# Editing a minibinder against an Asgard NUDIX protein

The target is a NUDIX domain-containing protein from the Asgard group.

Target sequence: MSETKSRILNVVVAGIRDTVENKWLLIRRERGDYIGKWALVGGKLEFGETIKEACLREVLEETNLRVKWEKQTAIINERLIDHNTKKQLKQFLIFLAETTVKAGKVKETDEGNLSWFSEEEIRNMKRDIIPSDFFMLTNILIPNNQFPETIEIDMIQNGNELYIAKIVNQNET

Starting binder: MRLSDFSVEELRELRAQIGEFLFKQEQKLKAKAKSEAAREEVEEIYDKIIDRVIEIFRELIEEAKRQ

This is the structural model for those sequences.
Amino acid sequence: MSETKSRILNVVVAGIRDTVENKWLLIRRERGDYIGKWALVGGKLEFGETIKEACLREVLEETNLRVKWEKQTAIINERLIDHNTKKQLKQFLIFLAETTVKAGKVKETDEGNLSWFSEEEIRNMKRDIIPSDFFMLTNILIPNNQFPETIEIDMIQNGNELYIAKIVNQNET
Amino acid sequence: MRLSDFSVEELRELRAQIGEFLFKQEQKLKAKAKSEAAREEVEEIYDKIIDRVIEIFRELIEEAKRQ
Repeated sequence: MSETKSRILNVVVAGIRDTVENKWLLIRRERGDYIGKWALVGGKLEFGETIKEACLREVLEETNLRVKWEKQTAIINERLIDHNTKKQLKQFLIFLAETTVKAGKVKETDEGNLSWFSEEEIRNMKRDIIPSDFFMLTNILIPNNQFPETIEIDMIQNGNELYIAKIVNQNET
Repeated sequence: MRLSDFSVEELRELRAQIGEFLFKQEQKLKAKAKSEAAREEVEEIYDKIIDRVIEIFRELIEEAKRQ
């Protein structure tokens, strides 16, 4: 029981770009962490999968899209910390990938849990997107950057507020 | 012009159908491949074909949006 709460969750996260219209696919969180925020598509790395395999599987499962794996763009070690108790709530080791649409069409419900956003729309959605995902979109995916060293992110949860307290990349000591 | 007879939504649907067809053909050919090198070659060829389809639809959809 207690040991599962101390585990690092290994996840793959996909930037999914429609190169025809130059838009990025986001999913609105309905369950788990960060409910109500827009996020990049992703999920747990399963035993026996490569990072690429997990990425393609999660994208297909969540979106019905078949994507081309372009590259892994970064590894992010994200710690979620409660503001009031100062205790760490969760930790994610995120393998961030860039992918582009090959085939399929997004399955949408009446509520539109999946939606395409332009770069301009995303830049105006800072408060609507999970802060670490907003960083990934605006600092890594959209500008087509690669980060060979692990990025360290401390996220703070204070009631309904969620924000980044610290970002450390390889260019810092 | 005659291309203006297609809505953006019709072009999106056509592109999705073409993409799905090409993906299925790629999987069929990869399943027949007898080596990893052959499967990679099939994937590379189909990626080039899909890239060309994307280029065509990018132009068609941008033109349709201007109307």

All structures and binding effects here are computed, not measured, and may be mistaken.

## Glu20 to Asp, Phe23 to Tyr, Ile45 to Glu

Is this variant a poorer binder than the starting design?

No, it is predicted to bind better and becomes the working design. In the binder's first helix, Asp20 trades a salt bridge with target Arg66 for a hydrogen bond to the backbone of target Gly104. Tyr23 lies against target Arg66 and Ala103, as Phe did. Position 45, in the second helix, makes no lasting contact either way. No single edit can take the credit.

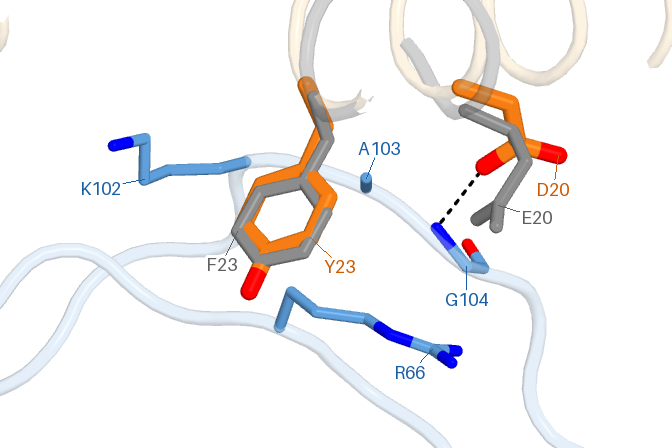
Phe23 to Tyr and Glu20 to Asp near target Arg66, Lys102, Ala103 and Gly104, with old side chains gray, new ones orange and target residues blue. Throughout, dashed lines are the polar contacts of just the one model drawn; the description keeps to bonds found in a majority of the models.

## Gly19 to Phe

Should I worry that Gly19 to Phe might wreck binding?

Yes, predicted binding is far worse. Gly19, in the first helix, just brushes target Lys102 and Ala103, and with Phe the binder cannot be placed reliably. There is probably no room for a ring against this target strand.

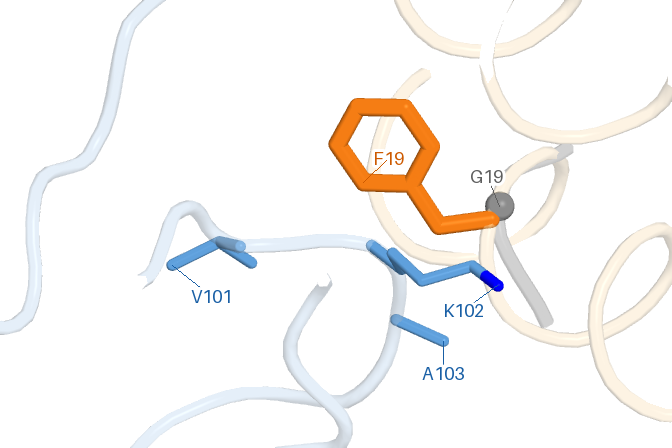
Gly19 to Phe, overlaid on the earlier pose, near target Val101, Lys102 and Ala103.

## Tyr23 to Ile, Glu43 to Leu, Phe57 to Asn

What is the verdict on these edits?

They are predicted to be highly detrimental, and no dependable complex emerges. They remove the ring covering target Arg66 and Ala103, a salt bridge to target Lys52 and a light contact with target Val20. Any of these losses could matter.

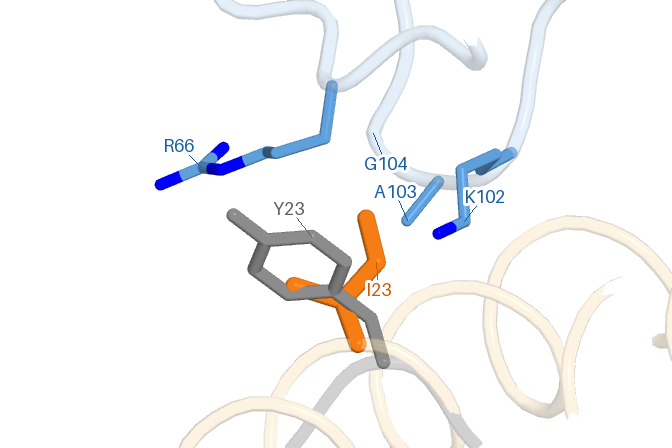
Tyr23 to Ile, overlaid on the earlier pose, near target Arg66, Lys102, Ala103 and Gly104.

## Ile18 to Val, Gln25 to Arg, Ala38 to Asp

Does this variant bind less well than the working design?

No, it is expected to bind about as well, and it is not kept. None of these positions touches the target consistently, before or after, which may explain why even new charges are tolerated.

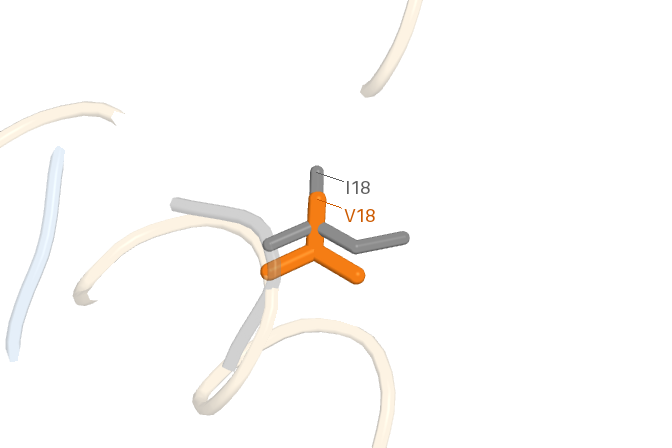
Ile18 to Val, with no target residue close enough to draw.

## Arg15 to Gly, Asp51 to Ala, Phe57 to Met

True or false: this variant would outperform the working design.

False, it is predicted to fall far short. Gly15 loses the contact Arg made with target Val20, Ala51 loses a faint one with target Lys68, and Met57 grazes target Val20 as Phe did. Glycine may also loosen the first helix, but the effects cannot be separated.

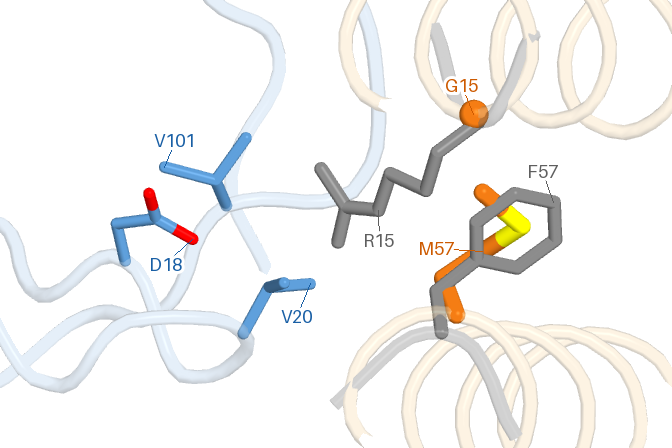
Arg15 to Gly and Phe57 to Met near target Asp18, Val20 and Val101.

## Ala16 to Ile

Is the Ala16 to Ile variant a poorer binder than the working design?

No, it is predicted to be equivalent, so Ala stays. Ile reaches from the first helix to target Lys105, and binder Asp51 gains a salt bridge with target Lys68. However, binder Glu9 loses its bridge to target Lys105, so the changes may cancel.

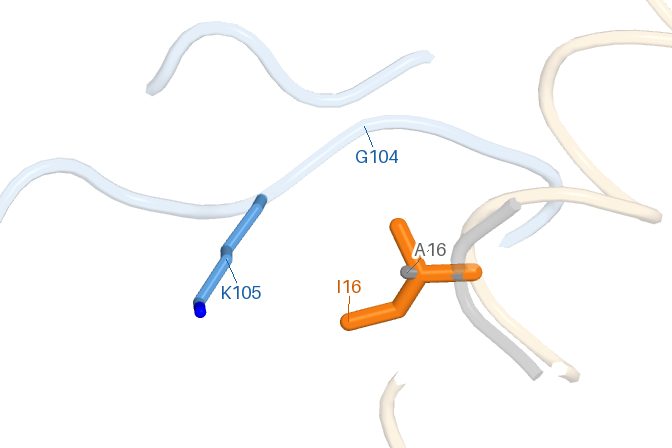
Ala16 to Ile near target Gly104 and Lys105.

## Asp47 to Glu

Could Asp47 to Glu harm binding?

Yes, binding is predicted to worsen. Asp47, in the second helix, rests against target Lys68 and forms a salt bridge with target Lys102. Glu, one carbon longer, bridges to target Lys68 instead, and binder Ile54 loses contact with target Thr19. The charge is unchanged, so reach seems to matter.

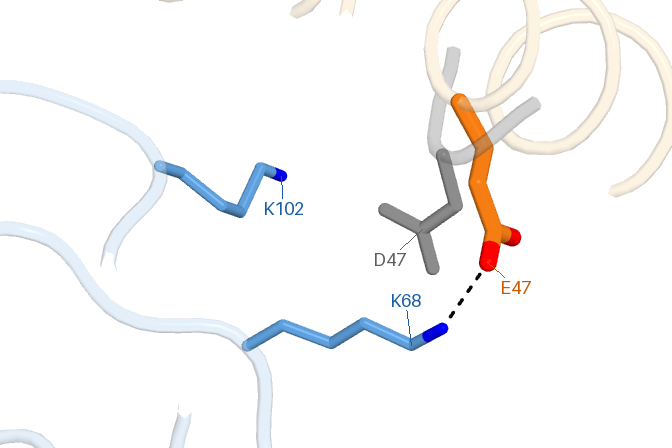
Asp47 to Glu near target Lys68 and Lys102.

## Gly19 to Lys

What is the verdict on Gly19 to Lys?

It is strongly detrimental in the prediction. The binder adopts a different pose, in which Lys19 touches target Glu61 and hydrogen bonds to its backbone. A long, positive side chain probably cannot fit beside target Lys102 and Ala103.

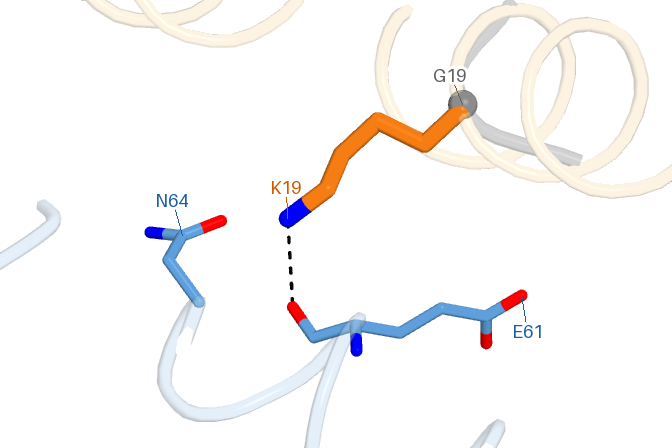
Gly19 to Lys near target Glu61 and Asn64, with the old binder laid onto the new pose.

## Arg15 to His

Does the Arg15 to His variant bind less well than the working design?

Yes, it is predicted to bind less well. Arg lies against target Val20, whereas His only skims it. The shorter ring probably cannot replace the long, flexible arginine chain along this target loop.

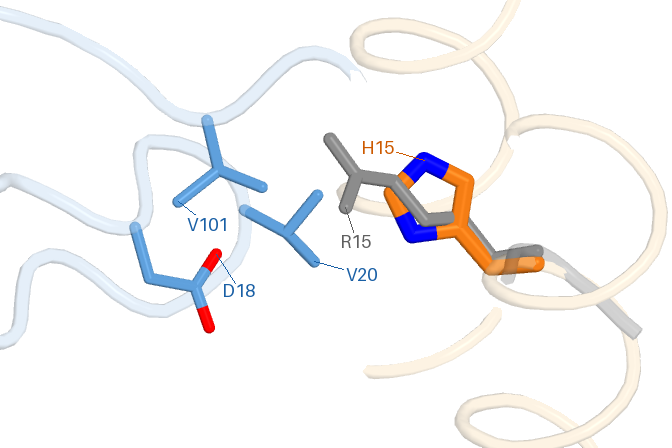
Arg15 to His near target Asp18, Val20 and Val101.

## Glu26 to Asp, Glu43 to Leu, Ile50 to Met

True or false: this variant would beat the working design.

False, it is predicted to do much worse, with no trustworthy placement. Two edits disturb partners of target Lys102: the salt bridge from Glu26 and the nonpolar contact from Ile50. The third removes the acid paired with target Lys52. Their shares of the loss are unknown.

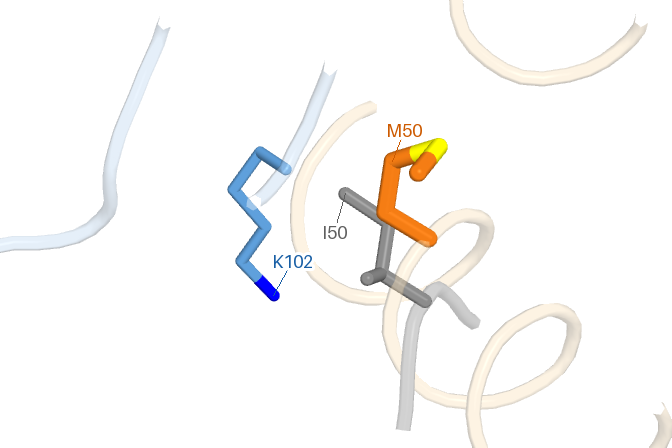
Ile50 to Met near target Lys102.

## Glu26 to Arg, Phe57 to Met, Arg58 to Glu

Is this variant a poorer binder than the working design?

Yes, it is predicted to be far poorer, and its position on the target is uncertain. Arg26 puts a positive charge where Glu paired with target Lys102, which may cause repulsion. The other edits replace the ring near target Val20 and the arginine that hydrogen bonds to the backbone of target Thr19.

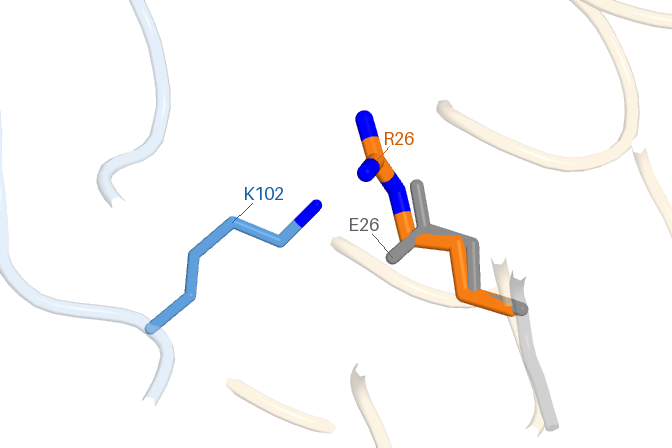
Glu26 to Arg, overlaid on the earlier pose, near target Lys102.

## Gly19 to Ala, Asp20 to Arg, Val42 to Ile

Should I fear for binding with these edits?

Yes, it is expected to worsen sharply, and no convincing complex forms. Ala19 may crowd target Lys102 and Ala103, while Arg20 replaces the hydrogen bond partner of target Gly104 and brings positive charge to an already basic patch. Val42 has no regular contact to lose.

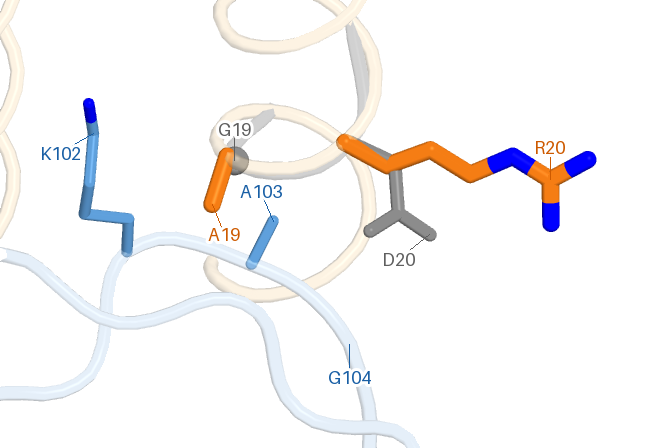
Asp20 to Arg and Gly19 to Ala, overlaid on the earlier pose, near target Lys102, Ala103 and Gly104.

## Arg12 to Asn, Gly19 to Val, Ile54 to Leu

What is the verdict on this combination?

It is predicted to be very damaging, leaving the binding mode unresolved. Asn12 cannot keep the salt bridge to target Glu21, and Leu54 reshapes the side chain facing target Thr19 and Val20. Given the single edits at position 19, Val alone might explain the loss.

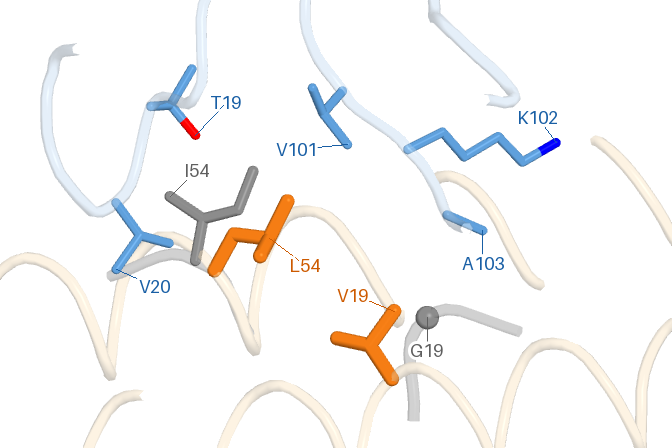
Ile54 to Leu and Gly19 to Val near target Thr19, Val20, Val101, Lys102 and Ala103.

## Gly19 to Ala, Tyr23 to Phe, Lys30 to Ile

Does this variant bind less well than the working design?

Yes, far less well by prediction, with no reliable docking. Phe23 covered target Arg66 and Ala103 in the starting design, and Lys30 makes no lasting contact. Suspicion therefore falls on Ala19, where even a methyl group may be too much, although it is not tested alone.

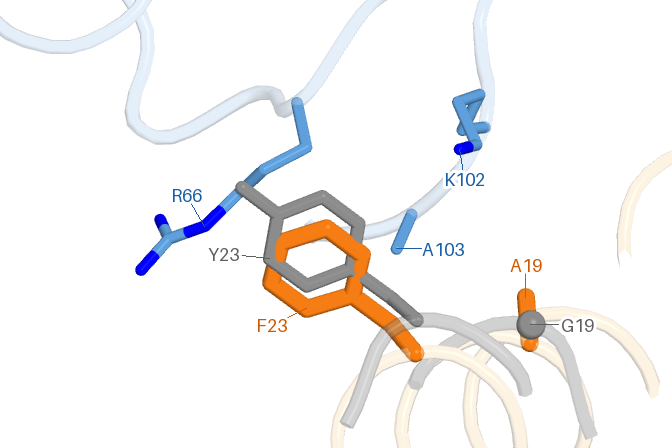
Tyr23 to Phe and Gly19 to Ala near target Arg66, Lys102 and Ala103.

## Arg15 to Asn

True or false: the Arg15 to Asn variant would outperform the working design.

False, it is predicted to underperform badly. Asn keeps only a faint contact with target Val20. Binder Glu9 loses its salt bridge with target Lys105, while binder Asp51 gains one with target Lys68. As with Gly and His, the lost length or charge of arginine is a likely cause.

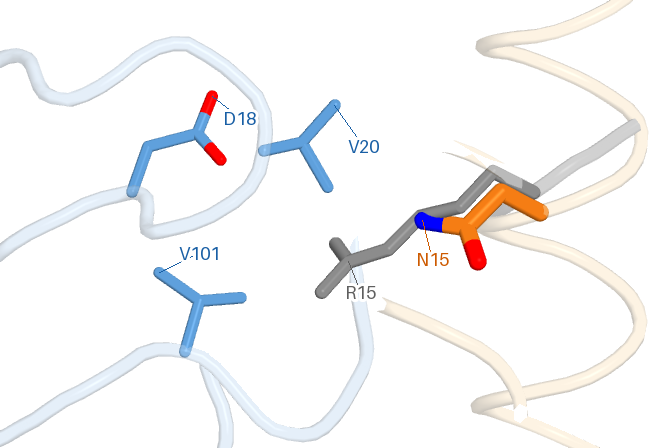
Arg15 to Asn near target Asp18, Val20 and Val101.

## Ile54 to Asn

Is the Ile54 to Asn variant a poorer binder than the working design?

No, it is predicted to bind far better and becomes the working design. Ile, in the second helix, sits against target Thr19 and Val20. Asn keeps the Val20 contact and adds a hydrogen bond to Thr19. Binder Arg15 leaves target Val20 and hydrogen bonds to the backbone of target Val101 and Lys102, and binder Asp51 bridges to target Lys68.

This apparently outweighs two lost links, from binder Glu9 to target Lys105 and from binder Arg58 to the backbone of target Thr19. A small amide may suit this partly polar spot and let Arg15 settle against the strand.

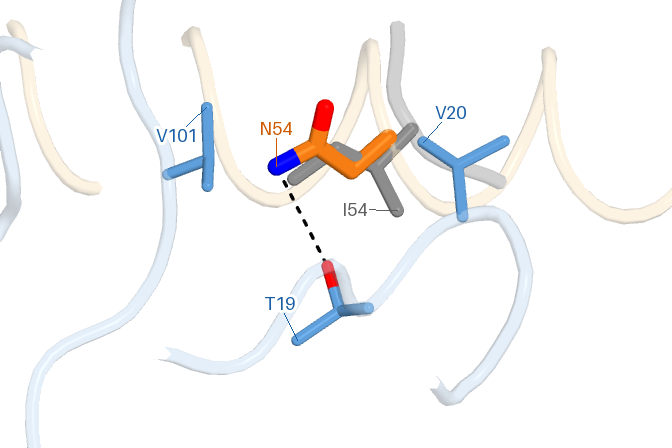
Ile54 to Asn near target Thr19, Val20 and Val101.

## Asp47 to Asn, Ile50 to Ala, Asp51 to Leu

Might these edits spoil binding?

Yes, predicted binding drops steeply. Asn47 still touches target Lys68 but offers target Lys102 a hydrogen bond in place of a salt bridge. Ala50 no longer reaches target Lys102, and Leu51 gives up the bridge to target Lys68. Binder Asn54 also moves its hydrogen bond from target Thr19 to the backbone of target Val101. Together, the edits probably leave both lysines poorly partnered.

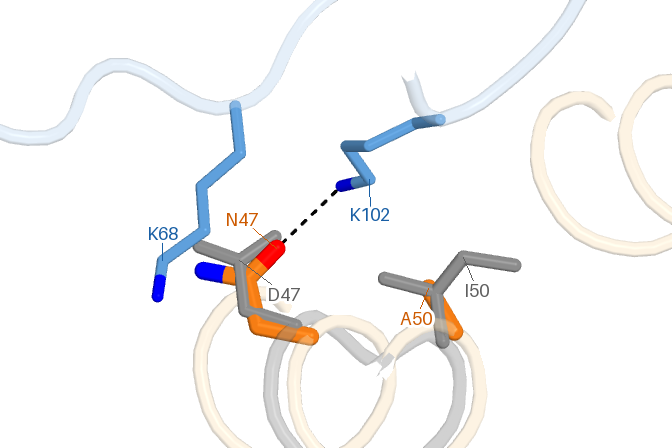
Asp47 to Asn and Ile50 to Ala near target Lys68 and Lys102.

## What this target wants

The best design carries Glu20 to Asp, Phe23 to Tyr, Ile45 to Glu and Ile54 to Asn. It is predicted to bind far better than the start, with a confidently modelled interface.

Final binder: MRLSDFSVEELRELRAQIGDFLYKQEQKLKAKAKSEAAREEVEEEYDKIIDRVNEIFRELIEEAKRQ

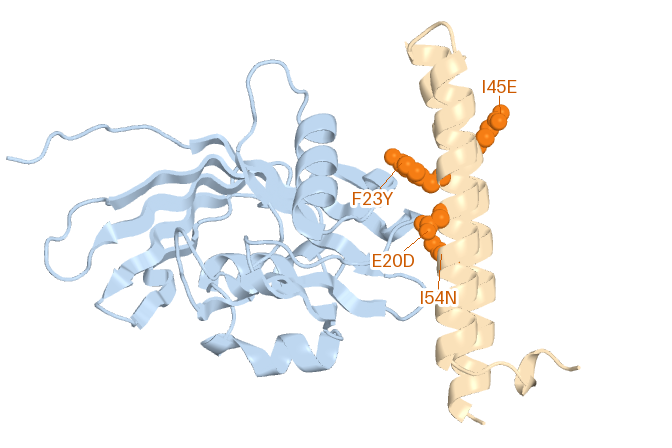
The final complex, with the target pale blue, the binder pale orange and side chains that differ from the start as orange spheres.

The predictions most clearly favor four binder residues: Gly19 for a close approach to target Lys102 and Ala103, Arg15 to reach the backbone of that strand, Asn54 to hydrogen bond with target Thr19, and the short Asp47 to pair with target Lys102.

With less direct support, they favor an aromatic ring at 23 over target Arg66 and Ala103, Asp20 by target Gly104, and Ile50 against target Lys102. Binder acids at 13, 26, 43 and 51 meet target Lys105, Lys102, Lys52 and Lys68, respectively. Binder Arg12 and Lys65 pair with target Glu21, while binder Phe57 and Arg58 cover target Val20.

The predictions argue against any side chain at 19, a shorter one at 15, a longer acid at 47, and combinations that strip away the acids facing the target's lysines.